The target was an endonuclease domain-containing protein from Microbacteriaceae.

Target sequence: MPGAGLAVRFQQVVAGHRVDALIGERLVVQLDGFAFHSTAADRTRDAAHDRELVARGYTVLRFTYSEVLHRWDVVERSIARAIAQGAHLAR

Starting nanobody (VHH), numbered sequentially along the chain: QVQLVESGGGLVQAGGSLRLSCAASGRTFDIFLAGWFRQAPGKEREFVAVVDWHKGTTDYAHSVKGRFTISRDNAKNTVYLQMNSLKPEDTAVYYCAVFDLSGRVGAYRYWGQGTQVTVSS

All structures and effects on binding described here were predicted by computation, and none was measured.

## Variant 1: D52E and R109K

Together, D52E in CDR2 and R109K in CDR3 left predicted affinity essentially unchanged. Binder Asp52 had rested against target Phe34. The longer Glu52 reached target Leu31 and hydrogen-bonded to Tyr65, but also approached the like charge of target Asp20, which may have offset any benefit. Binder Lys109 lay against target Trp72, as the arginine had. The starting design remained the incumbent.

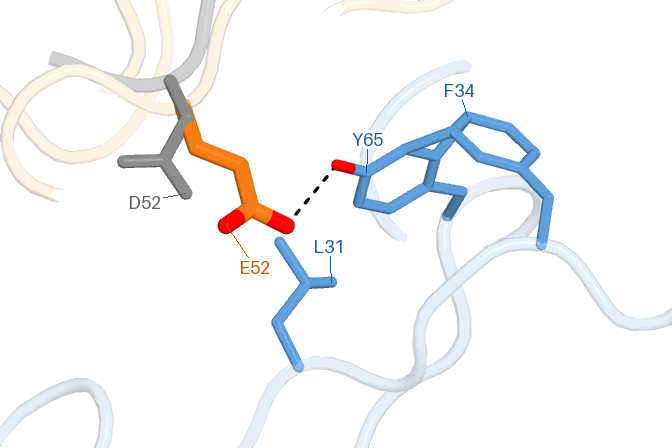
D52E beside target Leu31, Phe34 and Tyr65, with the old side chain in gray, the new one in orange and target residues in blue. Here and below, any dashes link polar atoms that lie close in one sampled model; a bond that most other predictions lack is treated as absent in the text.

## Variant 2: D30I and F99E

The variant carrying D30I in CDR1 and F99E in CDR3 was predicted to bind far more weakly and was discarded. Binder Asp30 had grazed target Val8 and Phe10, while Phe99 had packed against target Trp72. The variant could not be placed reliably, so its contacts were unknown. Exchanging an aromatic ring for a carboxylate beside tryptophan was one plausible cost.

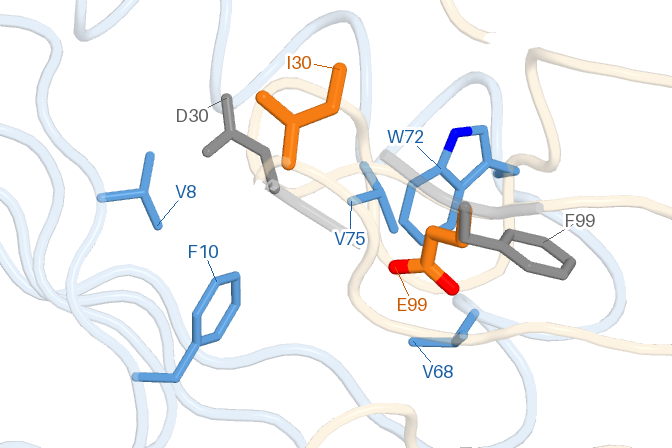
F99E and D30I, with the variant laid onto the earlier pose, near target Val8, Phe10, Val68 and Trp72.

## Variant 3: D30N

On its own, D30N gave a predicted gain. Where binder Asp30 had only brushed the target strand bearing Val8 and Phe10, Asn30 settled against both residues, and binder Leu101 also reached Val8. Asparagine is similar in size to aspartate but uncharged, so it was probably easier to remove from water beside this nonpolar surface. This variant became the incumbent.

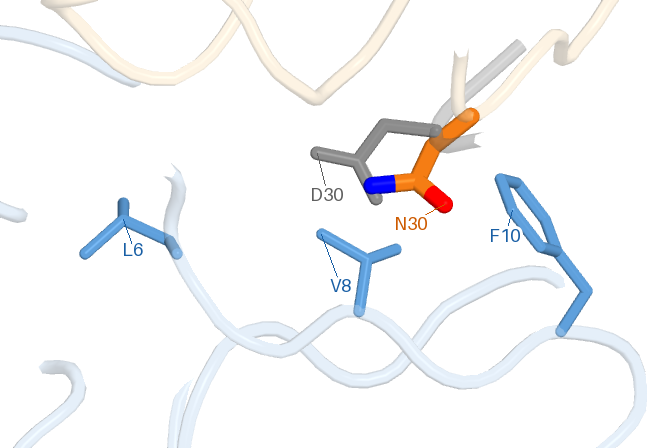
D30N with target Leu6, Val8 and Phe10.

## Variant 4: F29S and G103A

Predicted affinity increased with F29S in CDR1 and G103A in CDR3. Neither original residue had made a stable target contact. Binder Ser29 now lightly touched target Phe10, while Ala103 and its neighbor Arg104 packed against the helical target residue Leu6. Binder Leu33 shifted from target Leu31 and Phe34 to Tyr65, to which binder Asp52 formed a hydrogen bond. The added methyl group may have suited Leu6, although the two mutations were not separated. Both were carried forward.

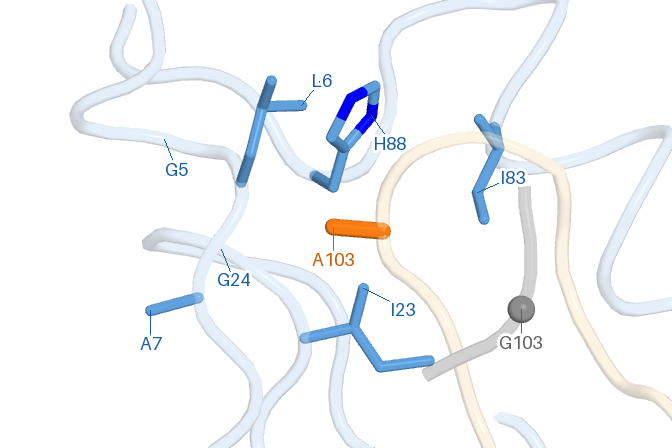
G103A, with the old binder laid onto the new pose, near target Leu6, Ile23, Ile83 and His88.

## Variant 5: N30D and A103G

The reversions N30D and A103G produced a poorer predicted binder. Binder Asp30 lost the packing against target Val8 and only skimmed Phe10, Gly103 scarcely reached target Leu6, and binder Leu101 parted from target Ile23. The result agreed with the preference for asparagine seen in variant 3, but did not establish a separate contribution from alanine. The incumbent was retained.

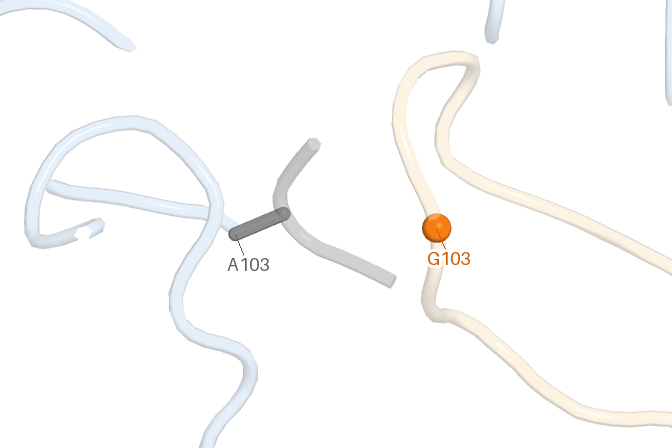
A103G, with the old binder laid onto the new pose and no target residue near enough to be drawn.

## Variant 6: Y108L

With Y108L in CDR3, the design ranked about level with the incumbent, which stayed in place. Both side chains made only glancing contact with target Trp72, suggesting a peripheral position with little need for a ring. Binder Arg104 lost its contact with target Leu6 at no evident cost.

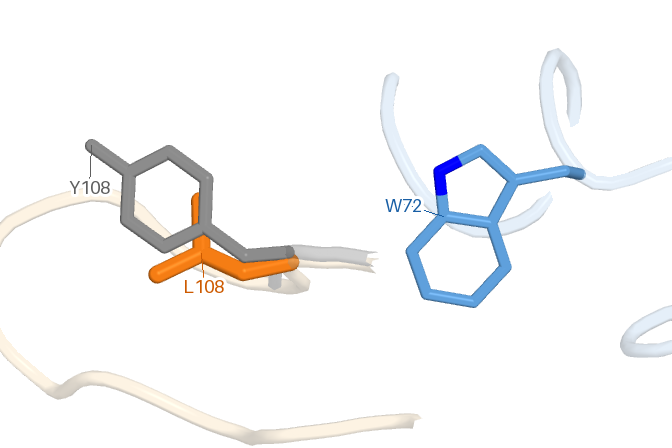
Y108L beside target Trp72.

## Variant 7: N30L and L33N

Combining N30L and L33N in CDR1 caused a large predicted loss, and neither was kept. Binder Leu30 packed against target Val8 but no longer Phe10. Binder Leu33 had contacted the helical target residues Tyr65 and Val68, whereas Asn33 met Phe34 instead, and the hydrogen bond from binder Asp52 to Tyr65 disappeared. A polar amide was probably a poor substitute for leucine on this largely hydrophobic surface, though N30L may also have contributed.

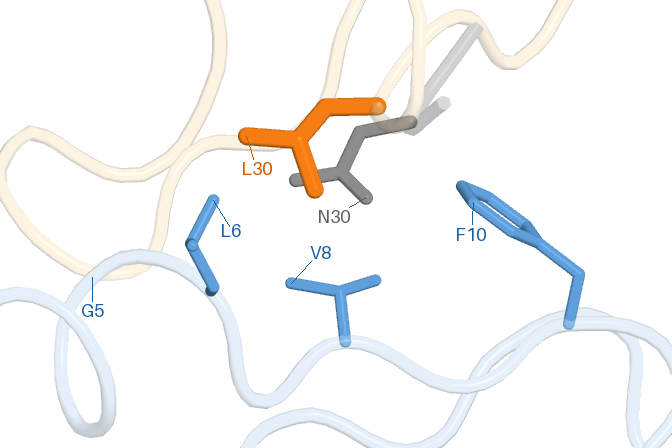
N30L with target Gly5, Leu6, Val8 and Phe10.

## Variant 8: D52S, F99M, A103K and G106A

A variant with D52S, F99M, A103K and G106A ranked far worse and was set aside. Binder Ser52 touched target Phe34 and lacked the aspartate's hydrogen bond to Tyr65. Binder Met99 held target Trp72 but not Val68 or Leu69, which Phe99 also covered in the incumbent. Binder Lys103 lost target Leu6, and Ala106 lost the glycine's faint contact with target Ile79 and Ile83. With so many interactions thinned at once, no single cause could be identified.

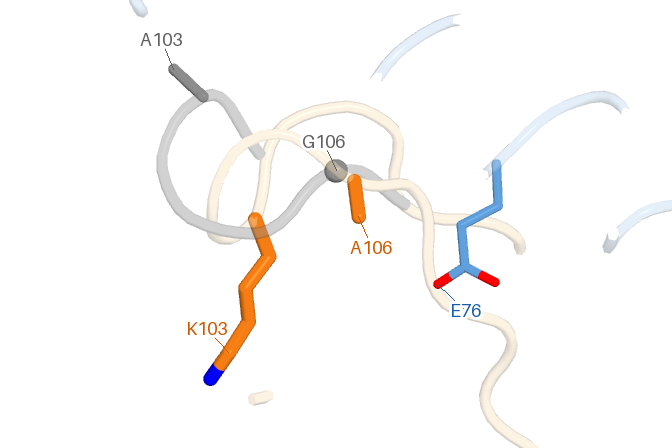
A103K and G106A, with the old binder laid onto the new pose, near target Glu76.

## Variant 9: N30I and D52W

Predicted affinity decreased sharply with N30I and D52W. Binder Ile30 preserved the contacts with target Val8 and Phe10. Binder Trp52, however, lay against target Gly33 and gave up the hydrogen bond to Tyr65, while binder Leu33 separated from target Tyr65 and Val68. The bulky indole may have displaced the nanobody from this helix, and a new hydrogen bond from binder Asp59 to Tyr65 did not appear to compensate. The incumbent stood.

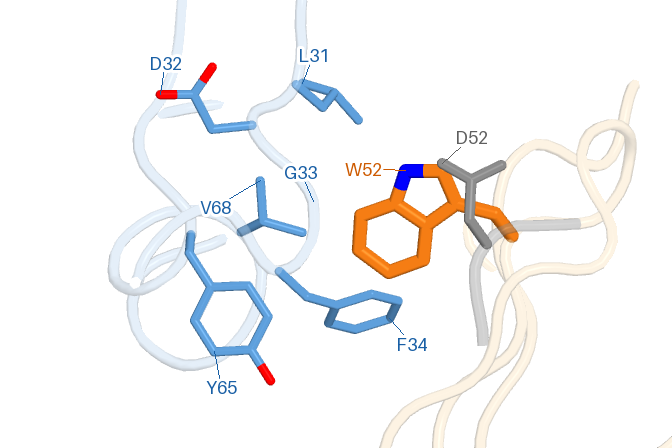
D52W among target Leu31, Gly33, Phe34, Tyr65 and Val68.

## Variant 10: N30R and V50D

Pairing N30R with V50D in CDR2 yielded a much poorer predicted binder, which was rejected. No dependable model of the complex emerged, so only the old contacts offered clues. Binder Asn30 had rested on target Val8 and Phe10, and Val50 on target Leu69. Each mutation thus put a charge at a position that had faced nonpolar side chains, and either could have been costly.

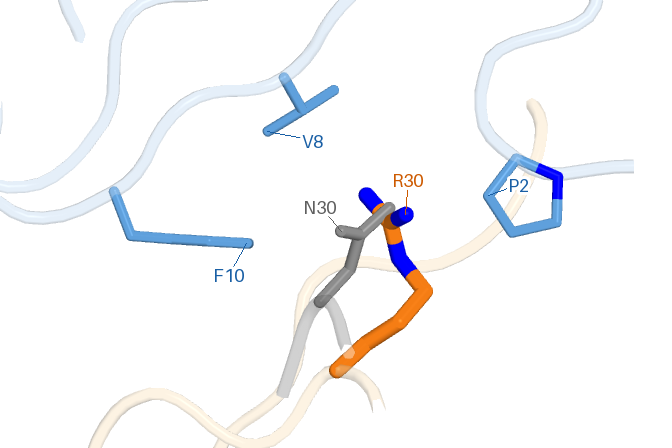
N30R with target Pro2, Val8 and Phe10.

## Variant 11: S29N and L33H

With S29N and L33H, the nanobody was predicted to bind more weakly. Binder Asn29 lost the serine's slight contact with target Phe10, and His33 faced target Leu31 and Phe34 rather than Tyr65 and Val68. Binder Asn30 also left target Val8 and Phe10, and binder Phe32 left target Trp72. As in variant 7, a more polar residue at position 33 may have unsettled CDR1. Both mutations were dropped.

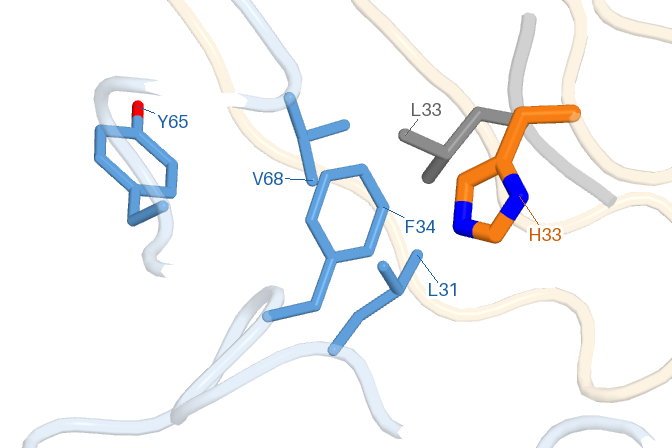
L33H with target Leu31, Phe34, Tyr65 and Val68.

## Variant 12: H54D and A103V

H54D in CDR2 and A103V in CDR3 brought a large predicted loss and were not adopted. Binder His54 had packed against target Phe10 and Gln11, which Asp54 hardly reached. Binder Val103 extended beyond target Leu6 to Ala7 and Ile23, but binder Leu33 lost target Tyr65 and Val68. Replacing the histidine ring with a short acid may have weakened the strand contact, or the branched valine may have shifted the pose.

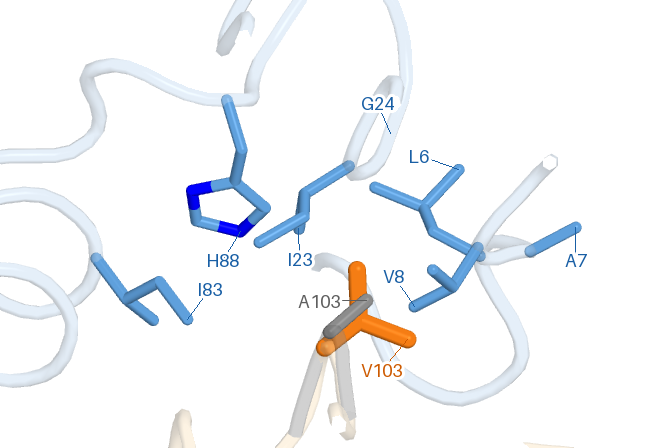
A103V near target Leu6, Ala7, Val8 and Ile23.

## Variant 13: F99Y

F99Y alone made no appreciable difference to predicted affinity. Binder Tyr99 maintained contact with target Trp72 but not with Val68 or Leu69, suggesting that the hydroxyl was tolerated and the latter two contacts were dispensable. The incumbent kept phenylalanine.

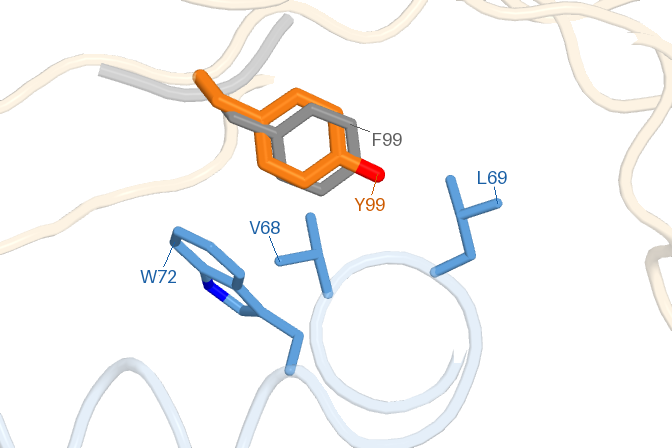
F99Y with target Val68, Leu69 and Trp72.

## Variant 14: F99V

The F99V variant also ranked about the same as the incumbent and did not replace it. Of the phenylalanine's partners, binder Val99 retained only target Trp72. Meanwhile, binder Phe32 moved from Trp72 to target Asp20 and Ala21, and binder Leu33 exchanged target Tyr65 for Leu31. An uncharged side chain reaching Trp72 seemed sufficient at position 99, even without a ring.

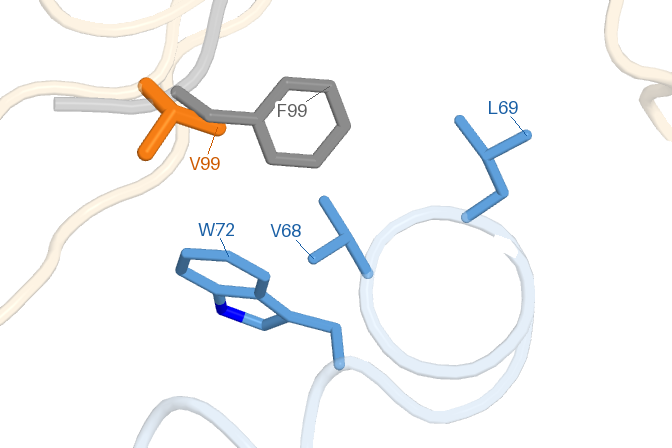
F99V with target Val68, Leu69 and Trp72.

## Variant 15: T57S, T58I, F99Y and Y108L

Joining T57S and T58I in CDR2 with F99Y and Y108L in CDR3 made a better predicted binder. Binder Ser57 relinquished the threonine's hydrogen bond to target Tyr65, and binder Lys55 formed one instead. Binder Ile58 brushed target Phe34, where Thr58 had made no lasting contact. Binder Tyr99 covered target Val68, Leu69 and Trp72, as phenylalanine had, and Leu108 remained at the edge of Trp72.

Since F99Y and Y108L had each been neutral alone, the predicted gain may have arisen from the CDR2 pair or from the combination. All four mutations entered the incumbent.

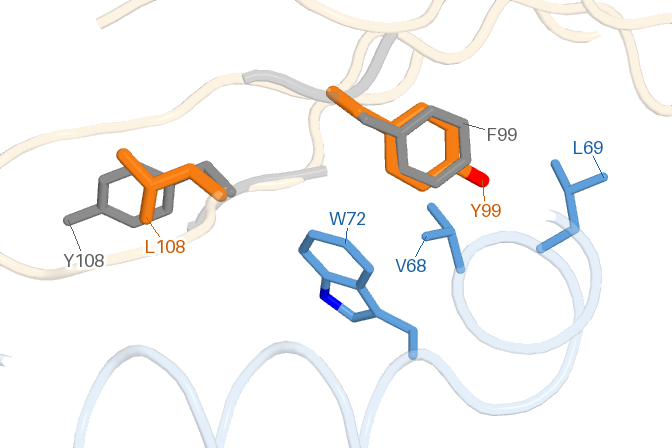
F99Y and Y108L with target Val68, Leu69 and Trp72.

## Variant 16: D59P and A103L

After D59P in CDR2 and A103L in CDR3, predicted affinity decreased greatly, so the incumbent was unchanged. Binder Pro59 contacted target Phe34, as aspartate had, and Leu103 spread from target Leu6 onto Ala7, Val8 and Ile23. Elsewhere, target Tyr65 lost its packing with binder Leu33 and its hydrogen bond with Asp52, and the binder's framework residue Phe47 left target His70. The larger leucine may have gained local packing at the expense of the overall fit, or proline may have distorted the CDR2 backbone.

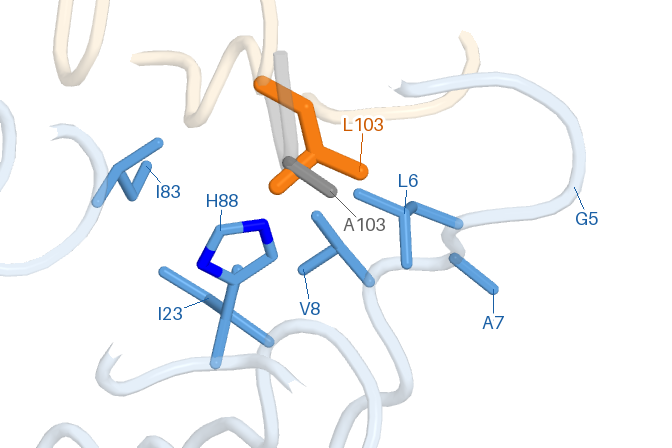
A103L near target Leu6, Ala7, Val8 and Ile23.

## Variant 17: D100V and L101F

The variant bearing D100V and L101F in CDR3 was predicted to bind more tightly and became the incumbent. Binder Phe101 kept the leucine's contacts with target Val8, Phe10 and Ile23 and added Ala21, Val29 and Ile79, while binder Phe32 regained target Trp72. The ring probably filled the hydrophobic space between the target's strands and helix more completely. Binder position 100 made no persistent target contact before or after, although an indirect benefit from removing its charge could not be excluded.

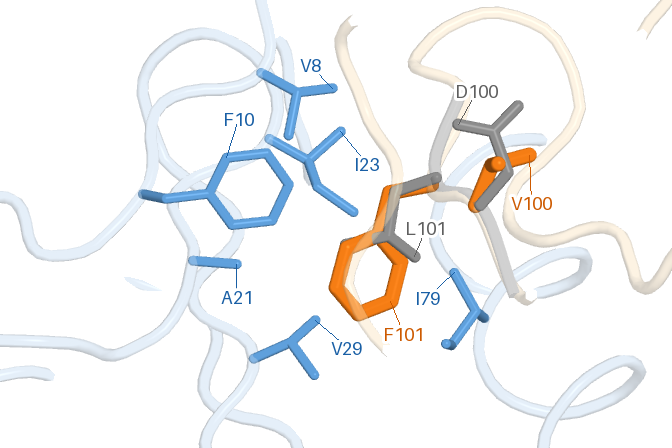
L101F and D100V with target Val8, Phe10, Ala21, Ile23, Val29 and Ile79.

## The resulting design and the target's preferences

Variant 17 was the best design overall and ranked far better than the starting nanobody, with a confidently predicted interface. It carried F29S, D30N, T57S, T58I, F99Y, D100V, L101F, G103A and Y108L.

Final sequence: QVQLVESGGGLVQAGGSLRLSCAASGRTSNIFLAGWFRQAPGKEREFVAVVDWHKGSIDYAHSVKGRFTISRDNAKNTVYLQMNSLKPEDTAVYYCAVYVFSARVGALRYWGQGTQVTVSS

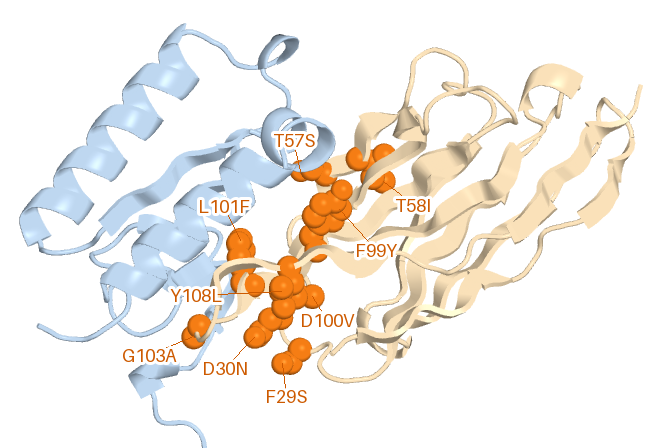
The whole final complex, with the target in pale blue, the binder in pale orange and side chains that differ from the start as orange spheres.

The predictions favored a binder that covered two largely hydrophobic surfaces at once. Around the target strand bearing Val8 and Phe10, they favored neutral Asn30 over aspartate, the only improvement traced to a single mutation. The best design also placed the rings of binder His54 and Phe101 there, with a small Ala103 against target Leu6. On the helical surface of target Tyr65, Val68, Leu69 and Trp72, the favored arrangement used the binder's nonpolar Leu33, Phe37, Phe47 and Val50, together with an uncharged residue at position 99, where phenylalanine, tyrosine and valine served about equally. Binder Phe32 bridged the two surfaces. Binder Asp52 and Lys55 supplied hydrogen bonds to target Tyr65, and Lys55 formed a salt bridge with target Asp20.

The predictions disfavored variants with a charge at binder position 30, an acid at 50, 54 or 99, a polar residue at 33, serine or tryptophan at 52, proline at 59, or a side chain larger than alanine at 103. Most of these cautions came from combined mutations and are therefore tentative. Additional local packing was not rewarded in variants that also lost several contacts with the target's helical surface around Tyr65.